# Mutating a minibinder against a DUF402 protein

The target is a DUF402 domain-containing protein from Bacillales.

Target sequence: MTQRKYAARSSWKRIVKRHYRERYLETTSFTGYVTRLDLIEVTHPLLVRYSEQEIQIVGDGYSWLQQFPAGQKHVVTTMFNAHGQLIQSYIDICLRHGRDTTGIFWDDLFLDLVLLPSGECLILDADELETARETGLVNQDQYAAAWMEVEMLQHQIRTKELLFQPLALARVHHDLLNEA

Starting binder: SLEKIKKALAAAEEAIRVAEEQFGNLAKAVEEGKADAELIKASDRVYNALRGSYVQLENHLEASGGEFSQELKDSLGTLEVVMKKAEETLSSAE

Co-folded model of the target and the binder:
Amino acid sequence: MTQRKYAARSSWKRIVKRHYRERYLETTSFTGYVTRLDLIEVTHPLLVRYSEQEIQIVGDGYSWLQQFPAGQKHVVTTMFNAHGQLIQSYIDICLRHGRDTTGIFWDDLFLDLVLLPSGECLILDADELETARETGLVNQDQYAAAWMEVEMLQHQIRTKELLFQPLALARVHHDLLNEA
Amino acid sequence: SLEKIKKALAAAEEAIRVAEEQFGNLAKAVEEGKADAELIKASDRVYNALRGSYVQLENHLEASGGEFSQELKDSLGTLEVVMKKAEETLSSAE
Repeated sequence: MTQRKYAARSSWKRIVKRHYRERYLETTSFTGYVTRLDLIEVTHPLLVRYSEQEIQIVGDGYSWLQQFPAGQKHVVTTMFNAHGQLIQSYIDICLRHGRDTTGIFWDDLFLDLVLLPSGECLILDADELETARETGLVNQDQYAAAWMEVEMLQHQIRTKELLFQPLALARVHHDLLNEA
Repeated sequence: SLEKIKKALAAAEEAIRVAEEQFGNLAKAVEEGKADAELIKASDRVYNALRGSYVQLENHLEASGGEFSQELKDSLGTLEVVMKKAEETLSSAE
């Protein structure tokens, strides 16, 4: 019942030219897949609006790093503009993530967090998760697990960046997956 | 009950109609380079409504004891086709 999404984004027509890399890491600070999608050329930009502000997340030379922390129920996407500046980190809550015959994937559970450079943390699409519970698209265990993951993440982010390793390691992992 | 099954089938037919219009609009916007975040989000919500309808019809089919089984199976088949096309369009737009 969950919607499976893939790191390589092979079907995205907005991307004219891309470069995609992936690696599985096993370090003292992080275990899991990391992927880098360089958006070398796109047909048009993509802007998102959060209440009071509009942020461009896709454009020529933009880069998306994804981190898939092993044993956890979320995926972290950190977005960099063409100048290498961090735009936002977007956290998808998921039922699971891993690799299948198509590629590195996650099974989306509707809830998302957005971390802005200001330190602001926003919860997105809680109404969609509520509707999904009501229609039976997600069961009560999945609903509760999604909220438990959000609560754990908010705690880690609020206390210290070092407790939330994906954010602390985003620049390092992004550089690791560079061609040079 | 039979009344609930008839309402669910009618709701699914309406969801399909709404989705075909919404995803026709999204596909056109993708081709024209005009697909923005608002249109993508609205389309994603329509897709999730299709998925909700699918689960509800599936539950009625399992519980029905045979009544309206062919209508439920036919509607589920149509939903599967529409949902697959919607998912492909969303993947291309995002």

All structures and binding outcomes here come from computation, not from experiment.

## The binder's 33–36 loop and helices 2 and 3

Round 1 combines A35→P and S92→K. The backbone of A35 hydrogen-bonds to target R14 and H44, while S92 rests against target K13 and pairs with it backbone to backbone. With these mutations, the binder is predicted to bind far less avidly, and the starting design remains the current lead. No reliable pose emerges. Proline may distort the loop, or lysine may be repelled by target K13 and R14.

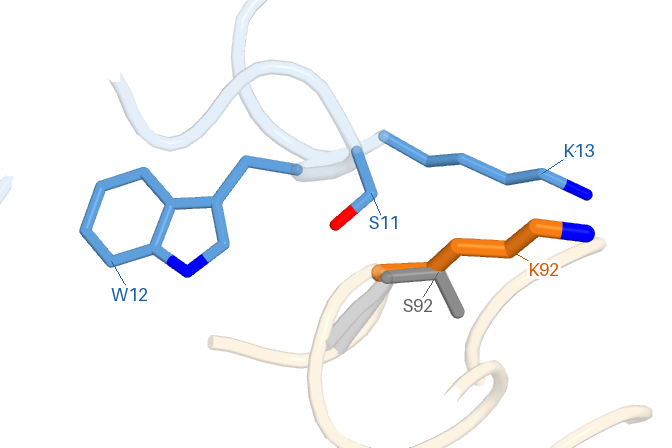
S92→K overlaid on the earlier pose, with the old side chain gray, the new one orange and target S11, W12 and K13 blue. The close-ups each come from a single predicted structure, whose polar contacts are dashed; the text counts only contacts that most of the models share.

Round 2 makes I40→Y and R51→W in helix 2. I40 grazes target R14 and L46, and R51 hydrogen-bonds to the backbone of target M1 and lies against L137. Predicted binding is much worse than the current lead's. The variant cannot be placed with confidence, so excess bulk and loss of arginine's hydrogen bond are only candidate causes.

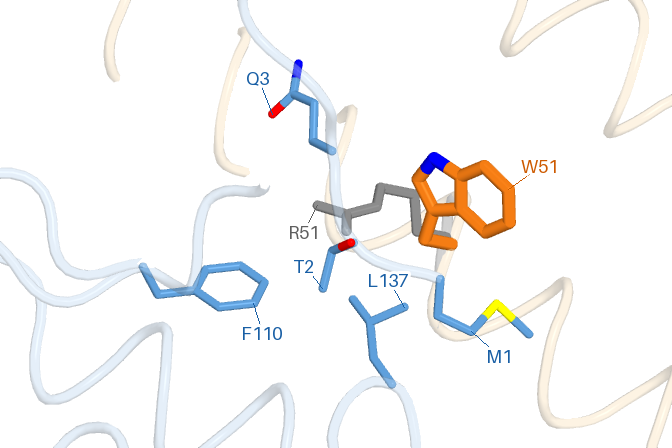
R51→W overlaid on the earlier pose, near target M1, F110 and L137.

Round 3 brings D44→S in helix 2, with E87→L and S91→G in helix 3. D44 and E87 brush target Q3, and S91 brushes target S11 and W12. Against the current lead, these mutations are predicted to leave a far poorer binder. Its pose is uncertain. Such light contacts do not explain the loss, though glycine might fray the helix end.

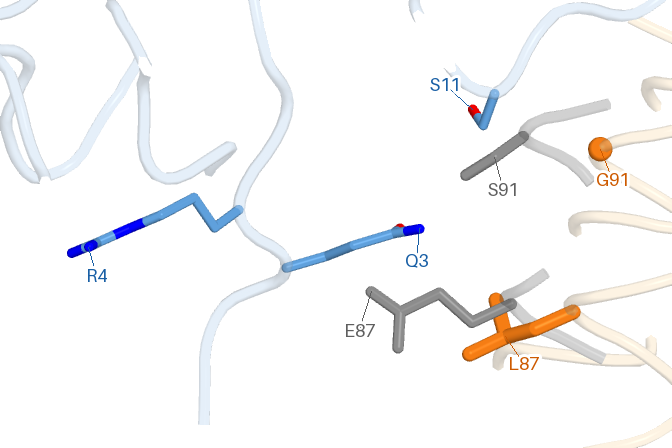
S91→G and E87→L beside target Q3, R4 and S11.

Round 4 pairs R51→F with S92→E, replacing the arginine at target M1 and L137 and the serine at target K13. This sequence is expected to bind much more loosely. No convincing complex forms in the model. Phenylalanine's side chain cannot supply arginine's hydrogen bond, but the new charge at 92 could matter too.

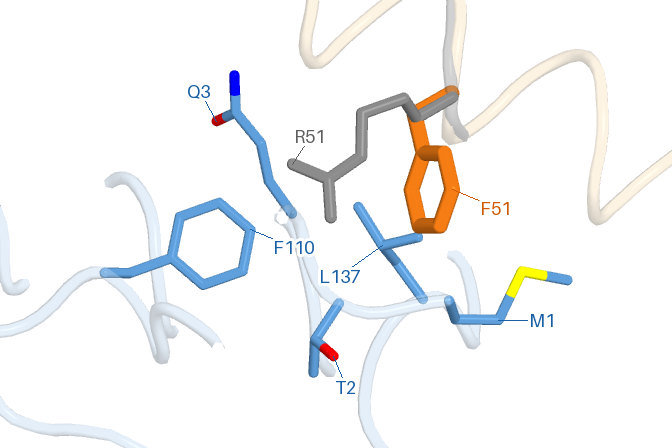
R51→F overlaid on the earlier pose, near target M1, F110 and L137.

Round 5 makes E31→S in helix 1 and A35→L in the loop. E31 forms a salt bridge with target K13, and A35 bonds through its backbone to target R14 and H44. The variant loses predicted affinity. S31 has no lasting contact, L35 only skims R14, and binder S92 stops packing against K13. Binder E94 gains a backbone bond to K13, apparently too little to replace the lost polar contacts.

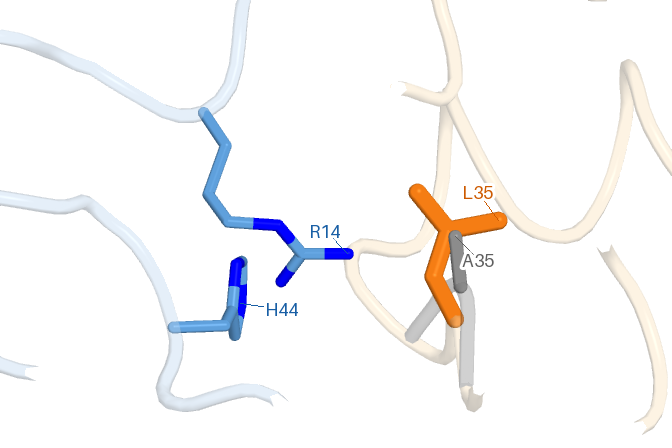
A35→L beside target R14 and H44.

Round 6 tries A37→G and R51→V in helix 2, where A37 sits against target V48 and R51 reaches target M1 and L137. With this pair, the modelled binder holds the target far less avidly, so the starting design still leads. There is no dependable pose. Both replacements are shorter and less suited to a helix, which may cost both contact and structure.

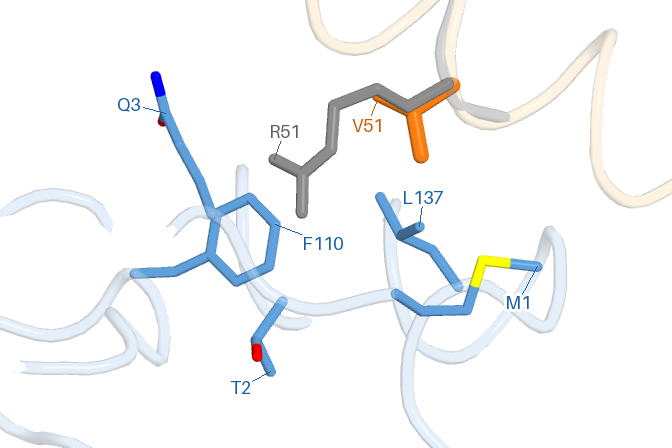
R51→V overlaid on the earlier pose, near target M1, F110 and L137.

## The target loops around W12 and H44

Round 7 turns acids into amides with D44→N and E94→Q. D44 lightly touches target Q3, while the terminal E94 lies against target W12 and bonds to it through its own backbone. Computed binding is better than the current lead's, and both mutations carry forward. N44 makes no steady contact, whereas Q94 stays against W12 and pairs its backbone with that of target R14. That bond may help, as may reduced negative charge against a partly acidic site.

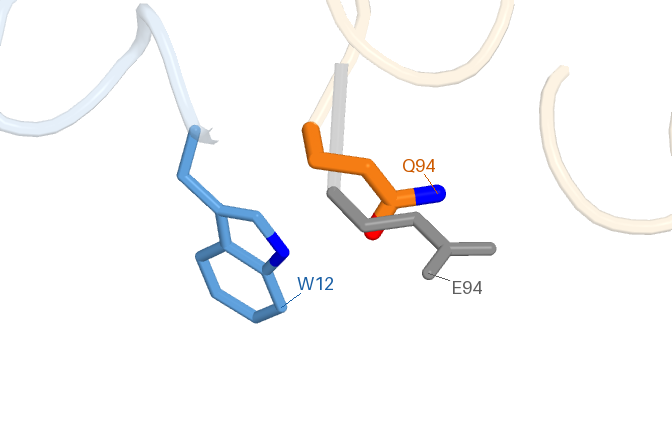
E94→Q beside target W12.

Round 8 changes loop residues with G33→F and E67→L. In the current lead, G33 scarcely reaches target H44, and E67 has no persistent contact. The pair is predicted to make a better binder, which becomes the current lead. F33 packs against target T43 and H44 and makes a backbone hydrogen bond to H44, while binder Q94 gains a backbone bond to target R14. L67 stays out of contact, so the ring's added packing is the likelier cause, though it is not tested alone.

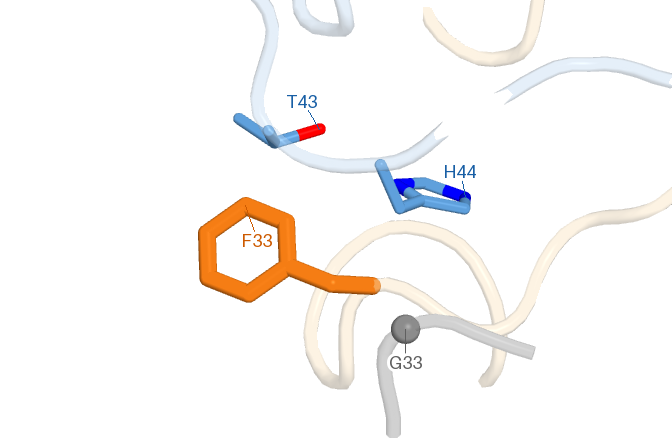
G33→F beside target T43 and H44.

Round 9 combines D36→A and S92→D. Loop residue D36 grazes target L46, and S92 has its packing and backbone bond with target K13. This sequence is computed to bind much more loosely than the current lead. No trustworthy pose results. Lysine, glutamate and aspartate at 92 all accompany large losses, suggesting that charge fits poorly there, although each comes with another mutation.

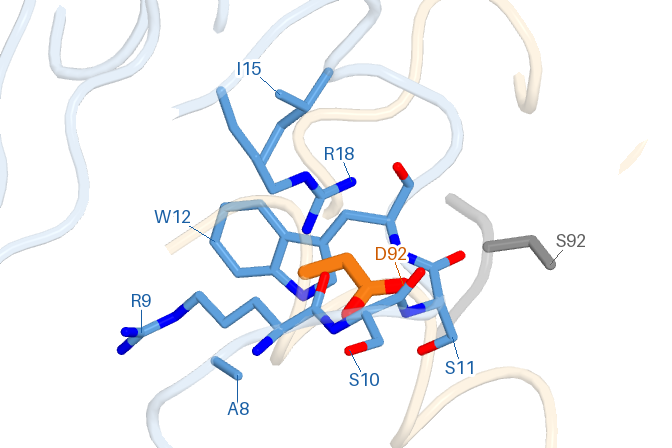
S92→D overlaid on the earlier pose, near target S11, W12, I15 and R18.

## The target's N-terminus and the E128–L137 surface

Round 10 makes R51→W and Y54→V in helix 2. R51 bonds to the backbone of target M1 and touches L137, and Y54 rests on M1. The variant loses a great deal of predicted affinity. W51 spreads over target M1, T2, Q3 and L137 without the hydrogen bond, and V54 falls out of contact. Binder K41 gains a salt bridge to target D125, but binder S92 loses its backbone bond to target K13, and Q94's bonding to target R14 shifts. Broader packing seemingly cannot replace the original hold on M1.

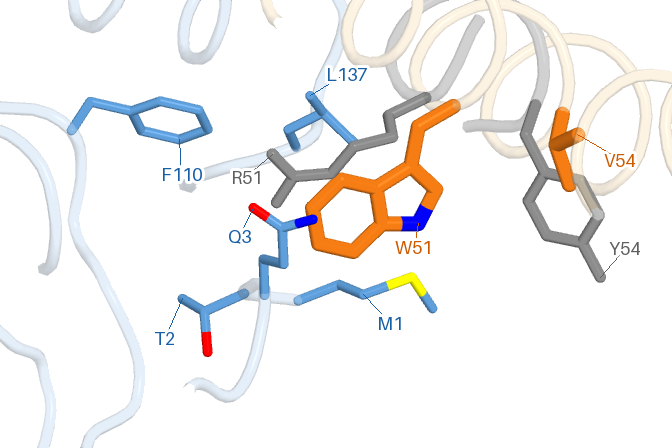
R51→W and Y54→V beside target M1, T2, Q3 and L137.

Round 11 introduces S53→G in helix 2, with E87→Q and S92→Q in helix 3. S53 has no regular target contact, E87 brushes target Q3, and S92 engages target K13. With these mutations, the binder is expected to bind more avidly, and all three join the current lead. G53 and Q87 make no steady contact, and Q92 keeps serine's packing and backbone bond. The contacts do not account for the gain.

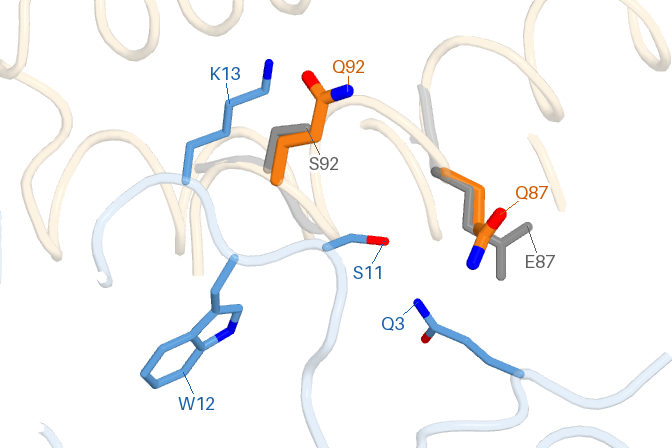
S92→Q and E87→Q beside target Q3, S11, W12 and K13.

Round 12 tries F33→S, N48→L and G52→N. F33 covers target T43 and H44. In helix 2, N48 packs against target F110 and hydrogen-bonds to E128, while G52 just reaches target T135 and L137. Modelled binding is far worse than the current lead's. The pose is unresolved, but the lost ring, leucine's nonpolar side chain and crowding at 52 are all plausible causes.

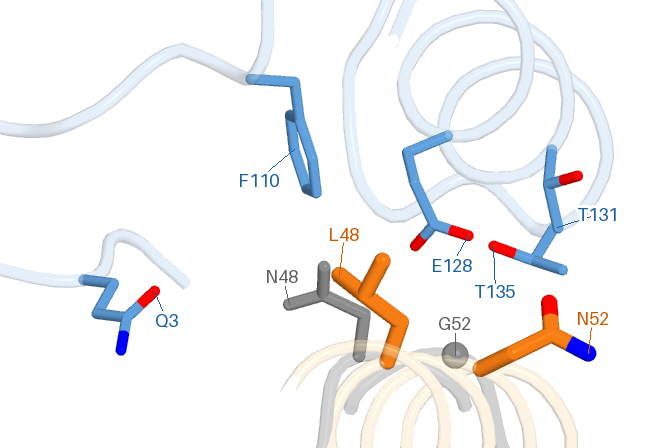
N48→L and G52→N overlaid on the earlier pose, near target F110, E128 and T135.

## Binder position 33 and the C-terminus

Round 13 restores starting residues with F33→G and Q92→S. F33 lies on target T43 and H44, and Q92 on target K13. Against the current lead, the prediction is a poorer binder. G33 keeps the backbone bond to H44 but loses the packing, while S92 retains glutamine's contacts. This points toward the missing ring without excluding an effect at 92.

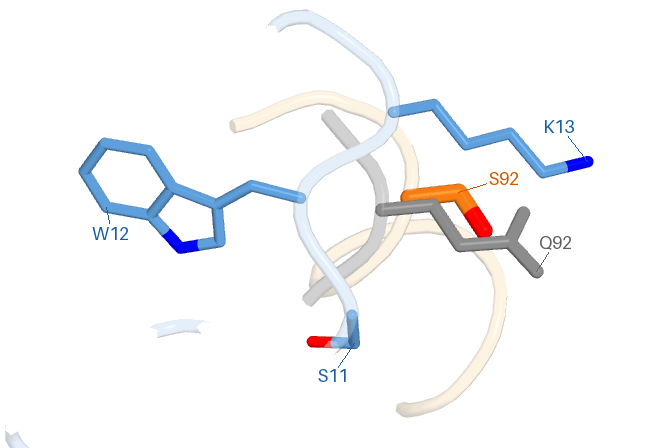
Q92→S beside target S11, W12 and K13.

Round 14 pairs F33→G with G52→A, changing the ring at target T43 and H44 and the glycine that skims target T135 and L137. This sequence is predicted to bind much more loosely. G33 again keeps only its backbone bond. A52 presses against T135, and binder Q56 loses its own packing there. Since the drop exceeds that of round 13, even a methyl group at 52 may crowd this surface.

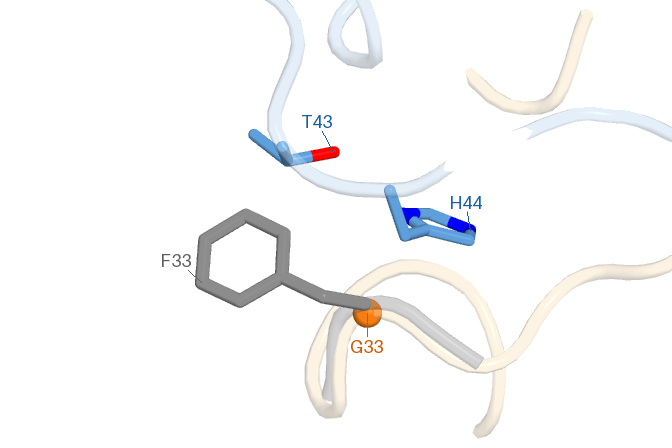
F33→G beside target T43 and H44.

Round 15 combines F33→G, Q92→S and Q94→E. F33 contacts target T43 and H44, Q92 holds target K13, and Q94 now only grazes target W12. The variant loses computed affinity, and the current lead stands. G33 and S92 behave as in round 13, and E94 makes a backbone hydrogen bond to W12, which apparently does not offset the lost packing.

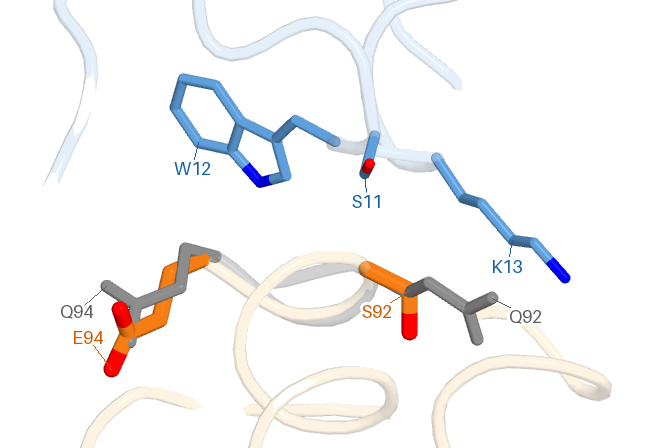
Q92→S and Q94→E beside target S11, W12 and K13.

## The whole interface

The best design is that of round 11, carrying G33→F, D44→N, S53→G, E67→L, E87→Q, S92→Q and E94→Q. It is predicted to bind far better than the start, with a confidently modelled interface.

Final binder: SLEKIKKALAAAEEAIRVAEEQFGNLAKAVEEFKADAELIKASNRVYNALRGGYVQLENHLEASGGLFSQELKDSLGTLEVVMKKAQETLSQAQ

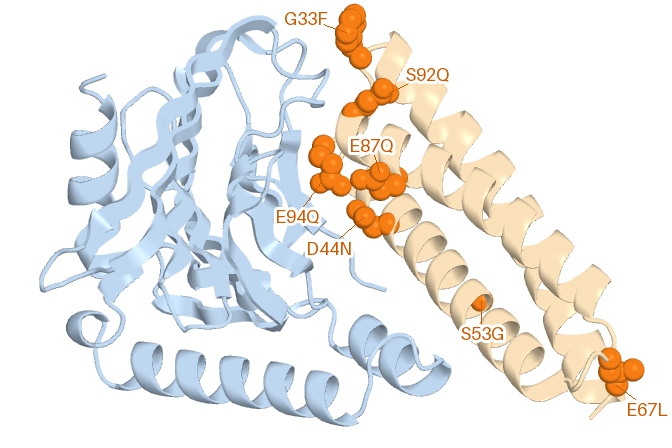
The final complex, with the target pale blue, the binder pale orange and side chains that differ from the start as orange spheres.

The predictions favor a binder whose helix 2 carries the center of the interface. Its positive R45 meets target D125, D127 and E128, the amide of N48 fits at target F110 and E128, and the long R51 both hydrogen-bonds to target M1 and packs against it and L137. Binder Y54 and M83 add aromatic and nonpolar packing on M1. Binder A37, Y47, V55 and Q56 meet target V48, Q3, G136–L137 and T135, respectively. Glycine appears to suit position 52.

At the target's loops, the predictions favor backbone hydrogen bonds from binder A35, Q92 and A93 to target K13, R14 and H44, with binder V30 against K13 and an aromatic ring at 33 over T43 and H44. Neutral amides at binder 44, 87, 92 and 94 accompany gains.

They disfavor hydrophobic replacements for binder R51 or N48, charge at 92, added bulk at 52, proline or leucine at 35, and loss of the ring at 33 or 54. Every round changes several residues, so each single-position preference remains an inference.